The target is a fimbrial biogenesis chaperone from Citrobacter braakii, possibly a single domain of it: QSHRALSEHKTLSISWSHYQPYDAYKSLQYKYSNNKLDIYNPSAYHVVFAGIALGKTDLTSKIDYIAPGEHKQIEVPASAGKTVQWAAINDYGGATKTETRTLQ

The starting design is an 88-residue minibinder: MARERYGPYQRTPEENKAFADAYLELRRLARENGEEAVISVFAGFFSYLLRARDEGDEEFFDVVREEAEAYAERTGAEPFAELILERV

The two are predicted to dock like this:
Amino acid sequence: QSHRALSEHKTLSISWSHYQPYDAYKSLQYKYSNNKLDIYNPSAYHVVFAGIALGKTDLTSKIDYIAPGEHKQIEVPASAGKTVQWAAINDYGGATKTETRTLQ
Amino acid sequence: MARERYGPYQRTPEENKAFADAYLELRRLARENGEEAVISVFAGFFSYLLRARDEGDEEFFDVVREEAEAYAERTGAEPFAELILERV
Repeated sequence: QSHRALSEHKTLSISWSHYQPYDAYKSLQYKYSNNKLDIYNPSAYHVVFAGIALGKTDLTSKIDYIAPGEHKQIEVPASAGKTVQWAAINDYGGATKTETRTLQ
Repeated sequence: MARERYGPYQRTPEENKAFADAYLELRRLARENGEEAVISVFAGFFSYLLRARDEGDEEFFDVVREEAEAYAERTGAEPFAELILERV
């Protein structure tokens, strides 16, 4: 029954490339001091992390999402490095491209 | 602001929050059941359910619901389908 209509709608086969990644995650701001990575979301949207790392230290288990206007801080030792890499979950459950930012 | 309403991709902050909250619950459930591979599939189903509901497209809503239930049955992931259907 439902299979016939589904193939026409392509629900499972709907290419997630039809959905533009929401770009709010690119606006995230990072500062590091005193063994804390501060993450700030200046956008009007919640950003769900697909992954985040500082240097080689994977921080993905330390944060789920960051709300509009929210600051979140993660304890990370200084030895982790200066490069943040992160990706978000787009509106349809896929991961965005990974962004890279080198901290000052 | 008006730019956000007319940008290349328009989802309201409220719809965005609903999706974010559902995604976190899917992630929690996946961690508890060891089935992380299905999170993105059910997040996709949820997005289409929200959109179909908001657009009043009852036929598409039913198609997506039935596919989510069928996928859950095929993969043994029924709690994930239940989770998204409760929240829409």

The site combines a helical stretch near the target's N-terminus with loops bearing Y19, Y45, H46, D64, Y65, D91 and Y92. The binder meets it with an N-terminal loop and three helices. Every structure and every effect on binding here is computed, not measured. Each mutant is compared with the parent, the best design so far. From here on, residues belong to the binder unless assigned to the target.

What happens with R11I in the loop and N16K in helix 1?

Prediction: The mutant is far inferior by the score and has no reliable pose. In the parent, R11 forms a salt bridge with target D91, while N16 lies against target Y45 and H46 and hydrogen-bonds to the latter's backbone. Either replacement could be responsible.

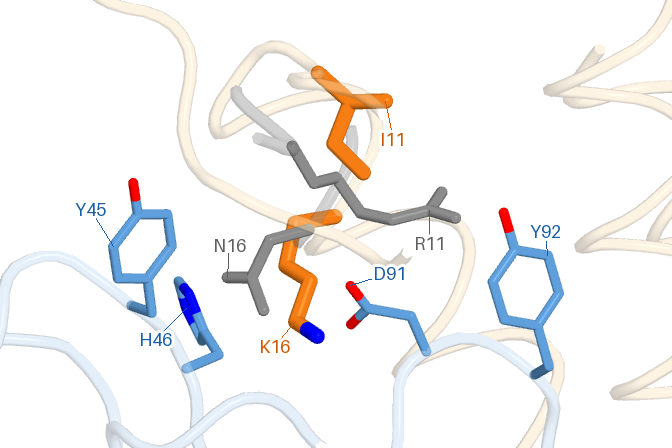
R11I and N16K are overlaid on the parent's pose near target Y45, H46, D91 and Y92, with old side chains gray, new ones orange and target residues blue. In every panel, a dashed line is a polar contact in that particular model; the discussion ignores those that don't recur across predictions.

How does F19L in helix 1 fare alongside E66K in helix 3?

Prediction: This pair is also far inferior, with no dependable placement. F19 rests on target I89, D91 and Y92, whereas E66 only grazes target S2. Losing the aromatic ring is a plausible cause, but the charge reversal cannot be excluded.

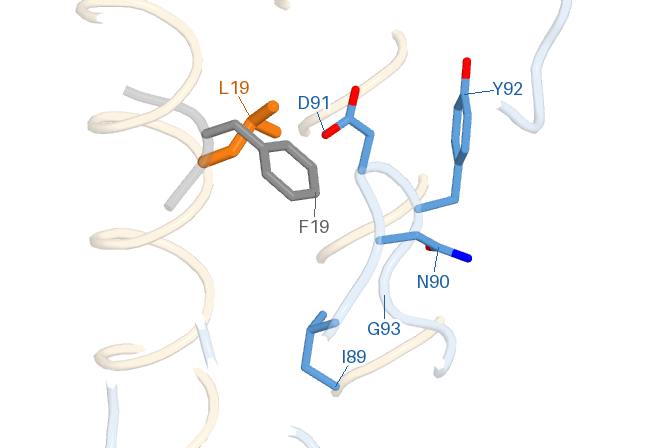
F19L is shown with target I89, D91 and Y92.

What about P13V in helix 1 with E67Y in helix 3?

Prediction: The score rates the mutant far inferior, and its pose is uncertain. The parent's P13 sits against target Y45, and E67 brushes target L6, T11 and L12. The two effects cannot be separated.

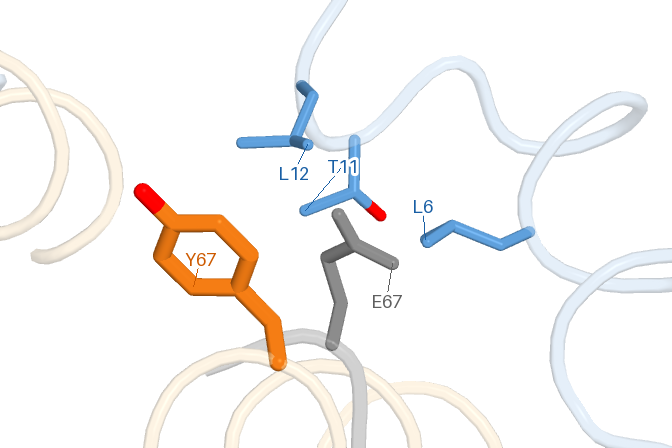
E67Y is overlaid on the parent's pose beside target L6, T11 and L12.

What does R11L do alone?

Prediction: It is far superior by the score and becomes the parent. Leucine gives up the salt bridge but still lies against target D91, now hydrogen-bonding to it through the binder's backbone. The pose shifts, and N16 gains another hydrogen bond to target H46. The salt bridge is dispensable, and a shorter nonpolar side chain may let the loop settle better.

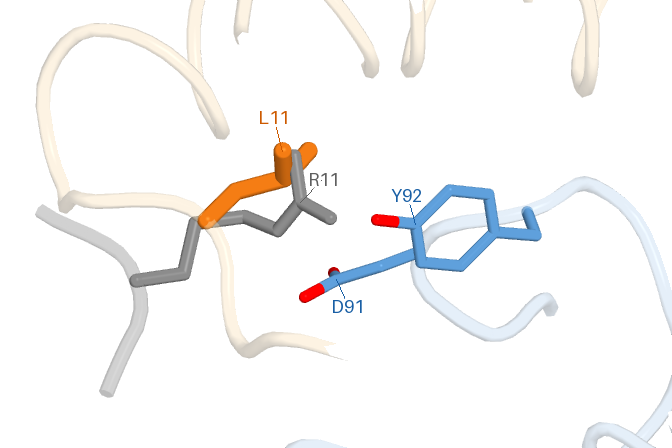
R11L is shown with target D91 and Y92.

Does P8S in the loop matter?

Prediction: The score is about level. Neither residue touches the target consistently, although the binder moves and Y9 loses contact with target Y92.

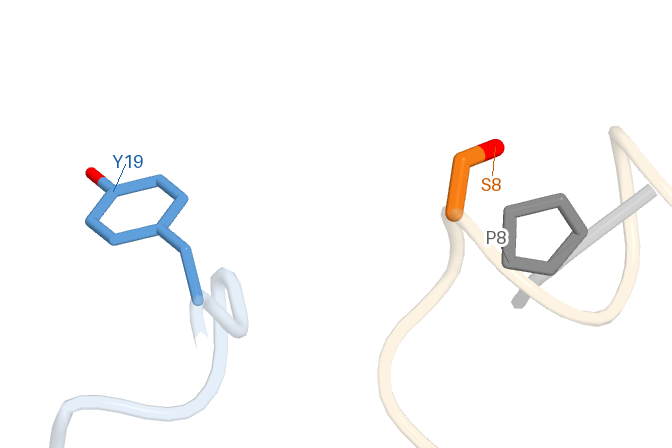
P8S is shown near target Y19.

What follows from R3F and Y6H, both in the loop?

Prediction: The mutant is inferior. Neither position had a lasting contact; now F3 skims target G93 to A95 and H6 leans on target Y19. In the shifted pose, Y9 leaves target Y92 and N16 loses its added hydrogen bond, which may outweigh the gains.

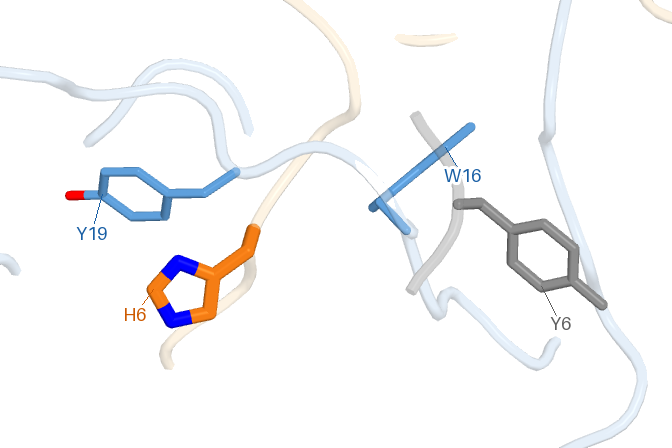
Y6H is shown with target W16 and Y19, the parent overlaid on the new pose.

How does the loop respond to Q10E?

Prediction: By the score, glutamate is inferior. Q10 lightly touches target P21, Y45 and D91; after a shift, E10 retains only the slight contacts with target P21 and D91. A negative charge near that aspartate may be unfavorable.

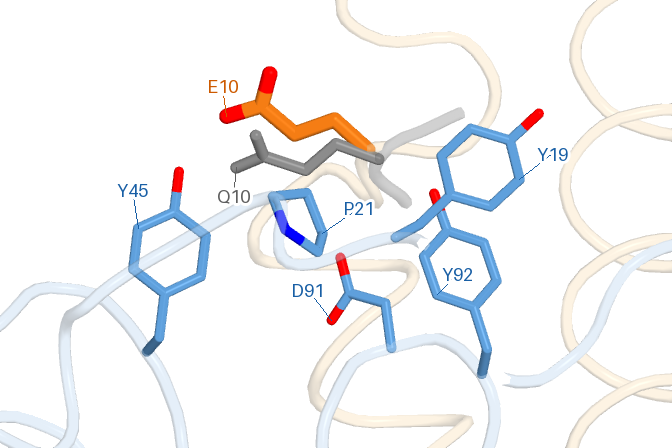
Q10E is shown with target P21, Y45 and D91.

And Q10P at the same position?

Prediction: Mutant and parent are roughly tied. Proline only grazes target D91. As the pose moves, E67 gains target L6, while Y9 loses target Y92 and N16 its added hydrogen bond. This fits the idea that glutamate's charge mattered more than the loss of glutamine.

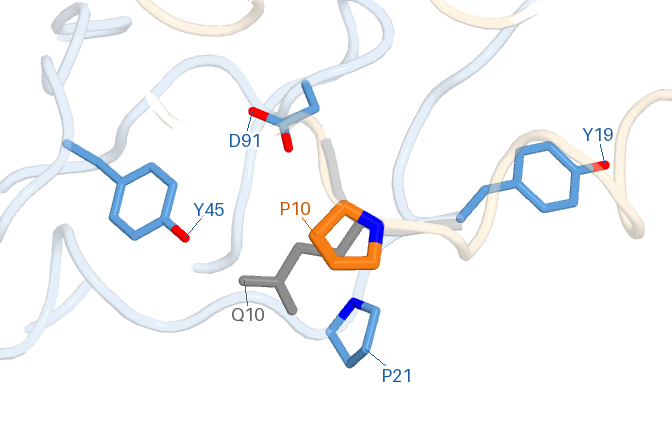
Q10P is shown with target P21, Y45 and D91.

What comes of E4R in the loop with F19Y in helix 1?

Prediction: The score hardly moves. Position 4 makes no regular contact either way. Tyrosine keeps phenylalanine's contacts with target I89 and D91 and adds hydrogen bonds to the backbone of target N90, Y92 and G93, while S40 reaches target G93 in a shifted pose. The cost of burying a hydroxyl may offset those bonds.

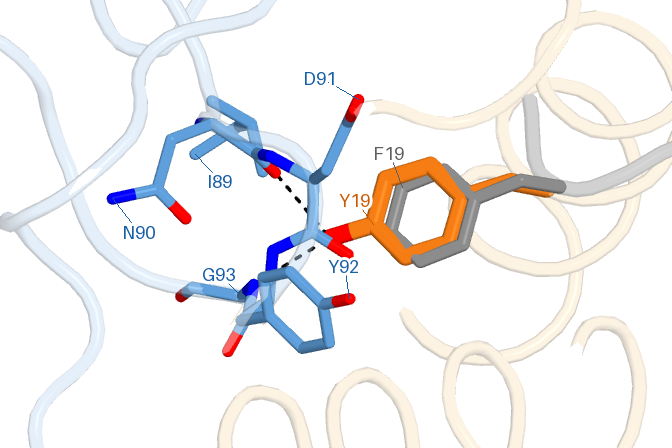
F19Y is shown with target I89, N90, D91, Y92 and G93.

What do G7P and Y9R do to the loop?

Prediction: The pair is superior by the score, and both replacements join R11L in the parent. Position 7 still has no stable contact. Y9 lay against target Y19 and Y92, whereas R9 hydrogen-bonds to target Y92 through its own backbone. With the pose shifted, P8 and R51 both rest on that tyrosine, and R51 also hydrogen-bonds to it. Proline may stiffen the loop, but neither replacement can be credited alone.

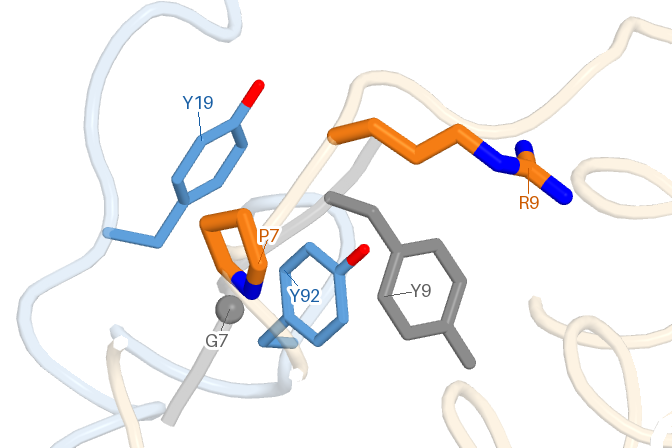
G7P and Y9R are shown with target Y19 and Y92.

How does P8S fare in this parent?

Prediction: Here it is inferior. P8 now nestles against target Y19 and Y92, which serine scarcely reaches. New contacts from Q10 and Y48 in the altered pose do not compensate. Proline seems to matter once its ring has aromatic partners.

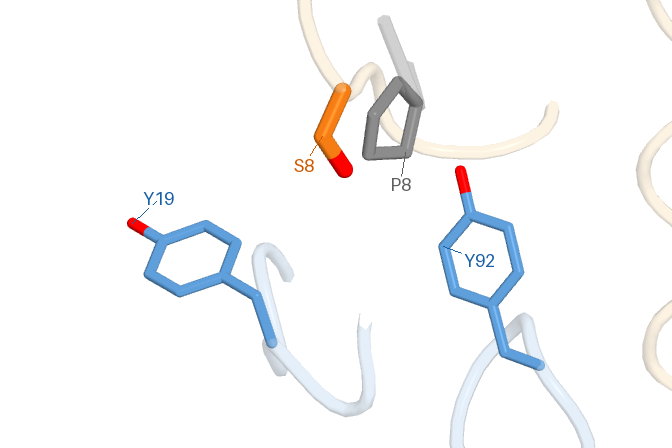
P8S is shown with target Y19 and Y92.

What if P8S comes with V63E in helix 3?

Prediction: The mutant is on a par with the parent. Serine now contacts target H18 and Y92 and hydrogen-bonds to the former's backbone. E63 drops valine's contact with target H9, and Y48 leaves target W16. Serine's new bond may compensate, though why V63E would enable it is unclear.

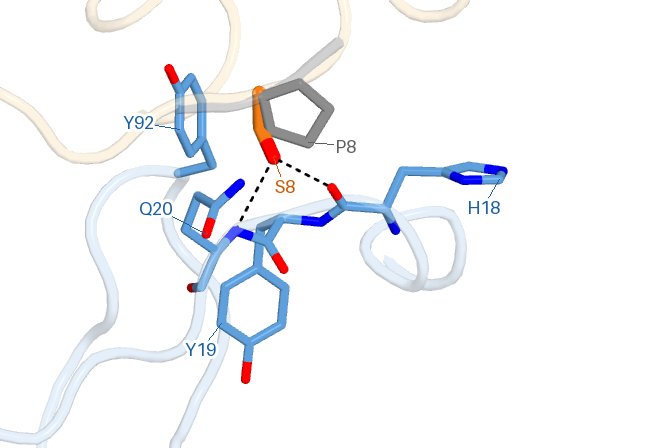
P8S is shown with target H18, Y19 and Y92, the parent overlaid on the new pose.

What is the effect of E67V in helix 3?

Prediction: Valine proves far inferior, leaving no trustworthy pose. The parent's E67 lies against target H9. A long polar side chain may suit this histidine better than a bulky or nonpolar one, and valine is also a poorer helix former.

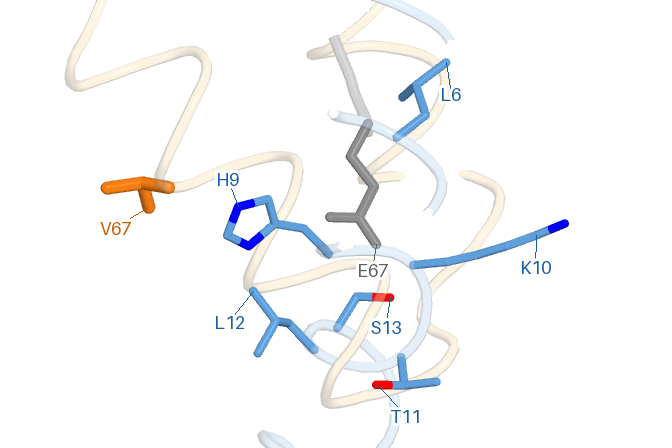
E67V is overlaid on the parent's pose near target L6, H9 and L12.

What does K17M change in helix 1?

Prediction: By the score, very little. Methionine covers target H46 as lysine did, suggesting that the charge is unnecessary. A20 and D21 lose their contacts with target Y65 at no evident cost.

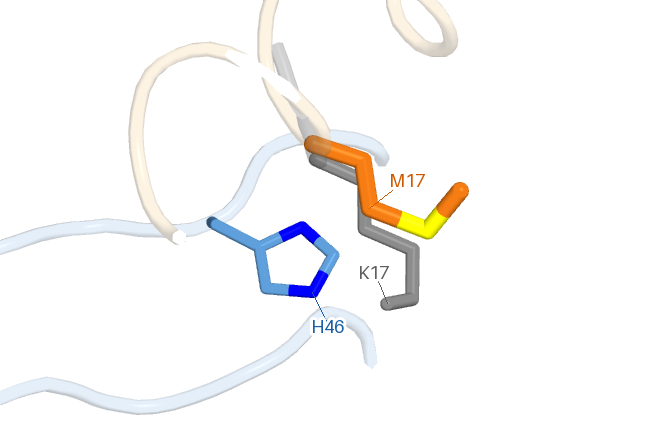
K17M is shown with target H46.

How do S47P in helix 2 and E67I combine?

Prediction: The result is far inferior. Proline stays against target Y92 but loses serine's hydrogen bond to the backbone of target D91, and may distort the helix. Isoleucine keeps target H9 and adds target A5. R27 and F45 gain contacts, but N16 loses a hydrogen bond and A20 and D21 leave target Y65. Either replacement could be at fault.

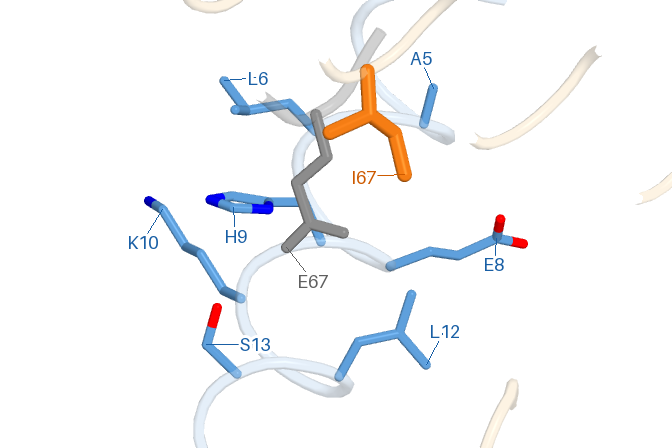
E67I is shown with target A5, H9 and L12.

What happens with R9K in the loop?

Prediction: Lysine is inferior by the score, despite keeping the charge and the backbone hydrogen bond to target Y92. The pose shifts: Q10 gains target Y45, but P8 loses target Y19 and R51 no longer rests on target Y92. Arginine may help organize these neighbors.

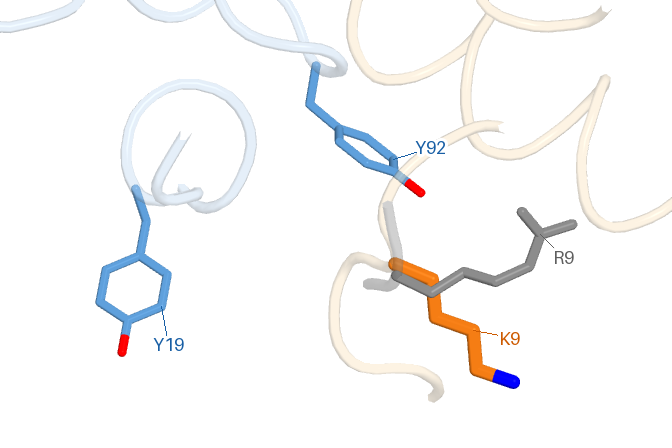
R9K is shown with target Y19 and Y92.

How does A20T in helix 1 compare?

Prediction: It is about equal to the parent. Threonine adds target V48 to alanine's contacts with target H46 and Y65. P8 and E67 also gain contacts, while D21 loses its hydrogen bond to target Y65. The extra bulk seems merely tolerated.

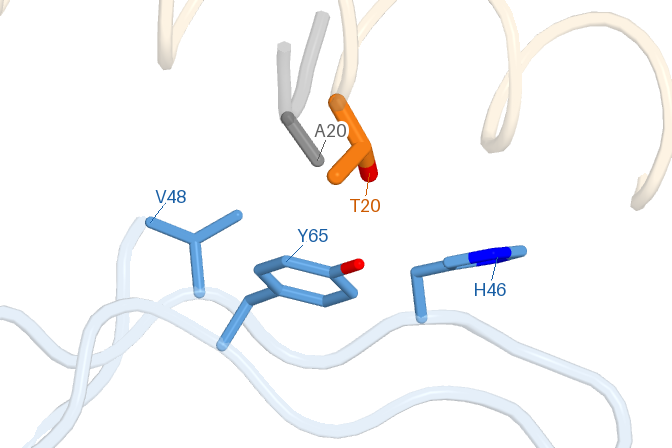
A20T is shown with target H46, V48 and Y65.

What about F19Y with A20V, its neighbor in helix 1?

Prediction: The score is essentially unchanged. Tyrosine hydrogen-bonds to the backbone of target N90 and G93 but gives up packing against target I89 and Y92. Valine keeps target H46 and trades target Y65 for V48. In the shifted pose, S40 gains target G93 and D21 loses its hydrogen bond, so gains and losses may cancel.

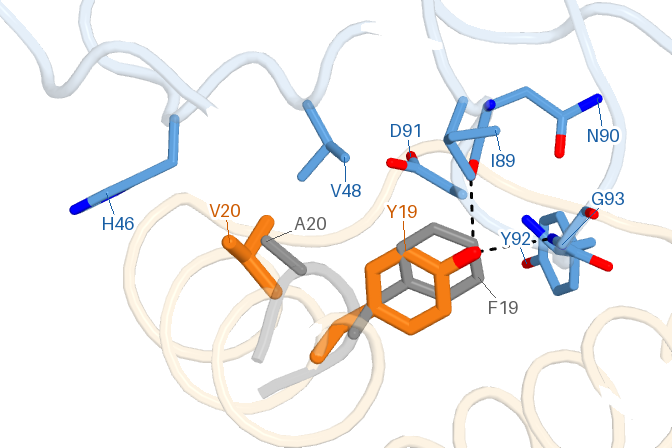
F19Y and A20V are shown with target H46, V48, I89, N90, D91 and G93.

The best design carries G7P, Y9R and R11L. It is far superior to the start by the score, with a confidently predicted interface: MARERYPPRQLTPEENKAFADAYLELRRLARENGEEAVISVFAGFFSYLLRARDEGDEEFFDVVREEAEAYAERTGAEPFAELILERV

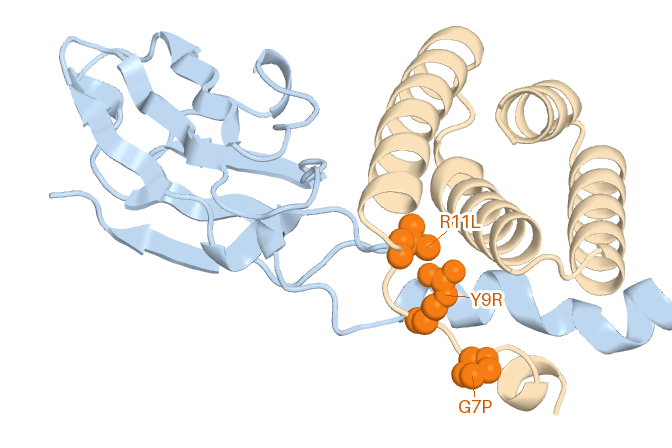
The final complex shows the target in pale blue, the binder in pale orange and the changed side chains as orange spheres.

The predictions favor a binder that surrounds target D91 and Y92. In the loop, that means leucine at 11, arginine at 9 and prolines at 7 and 8, with backbone hydrogen bonds from positions 9 and 11. The helices support this with S47, Y48, R51 and an aromatic ring at 19. P13 and N16 cover target Y45 and H46, Y23 meets target V48 and I89, and R27 pairs with target D64, although none of these four was varied alone. Positions 17 and 20 tolerate modest changes.

The predictions also favor keeping glutamate at 67, beside target H9, since every mutant replacing it is far inferior. They argue against glutamate at 10, lysine at 9 and, in the final loop, serine alone at 8. Extra contacts or hydrogen bonds do not by themselves raise predicted affinity.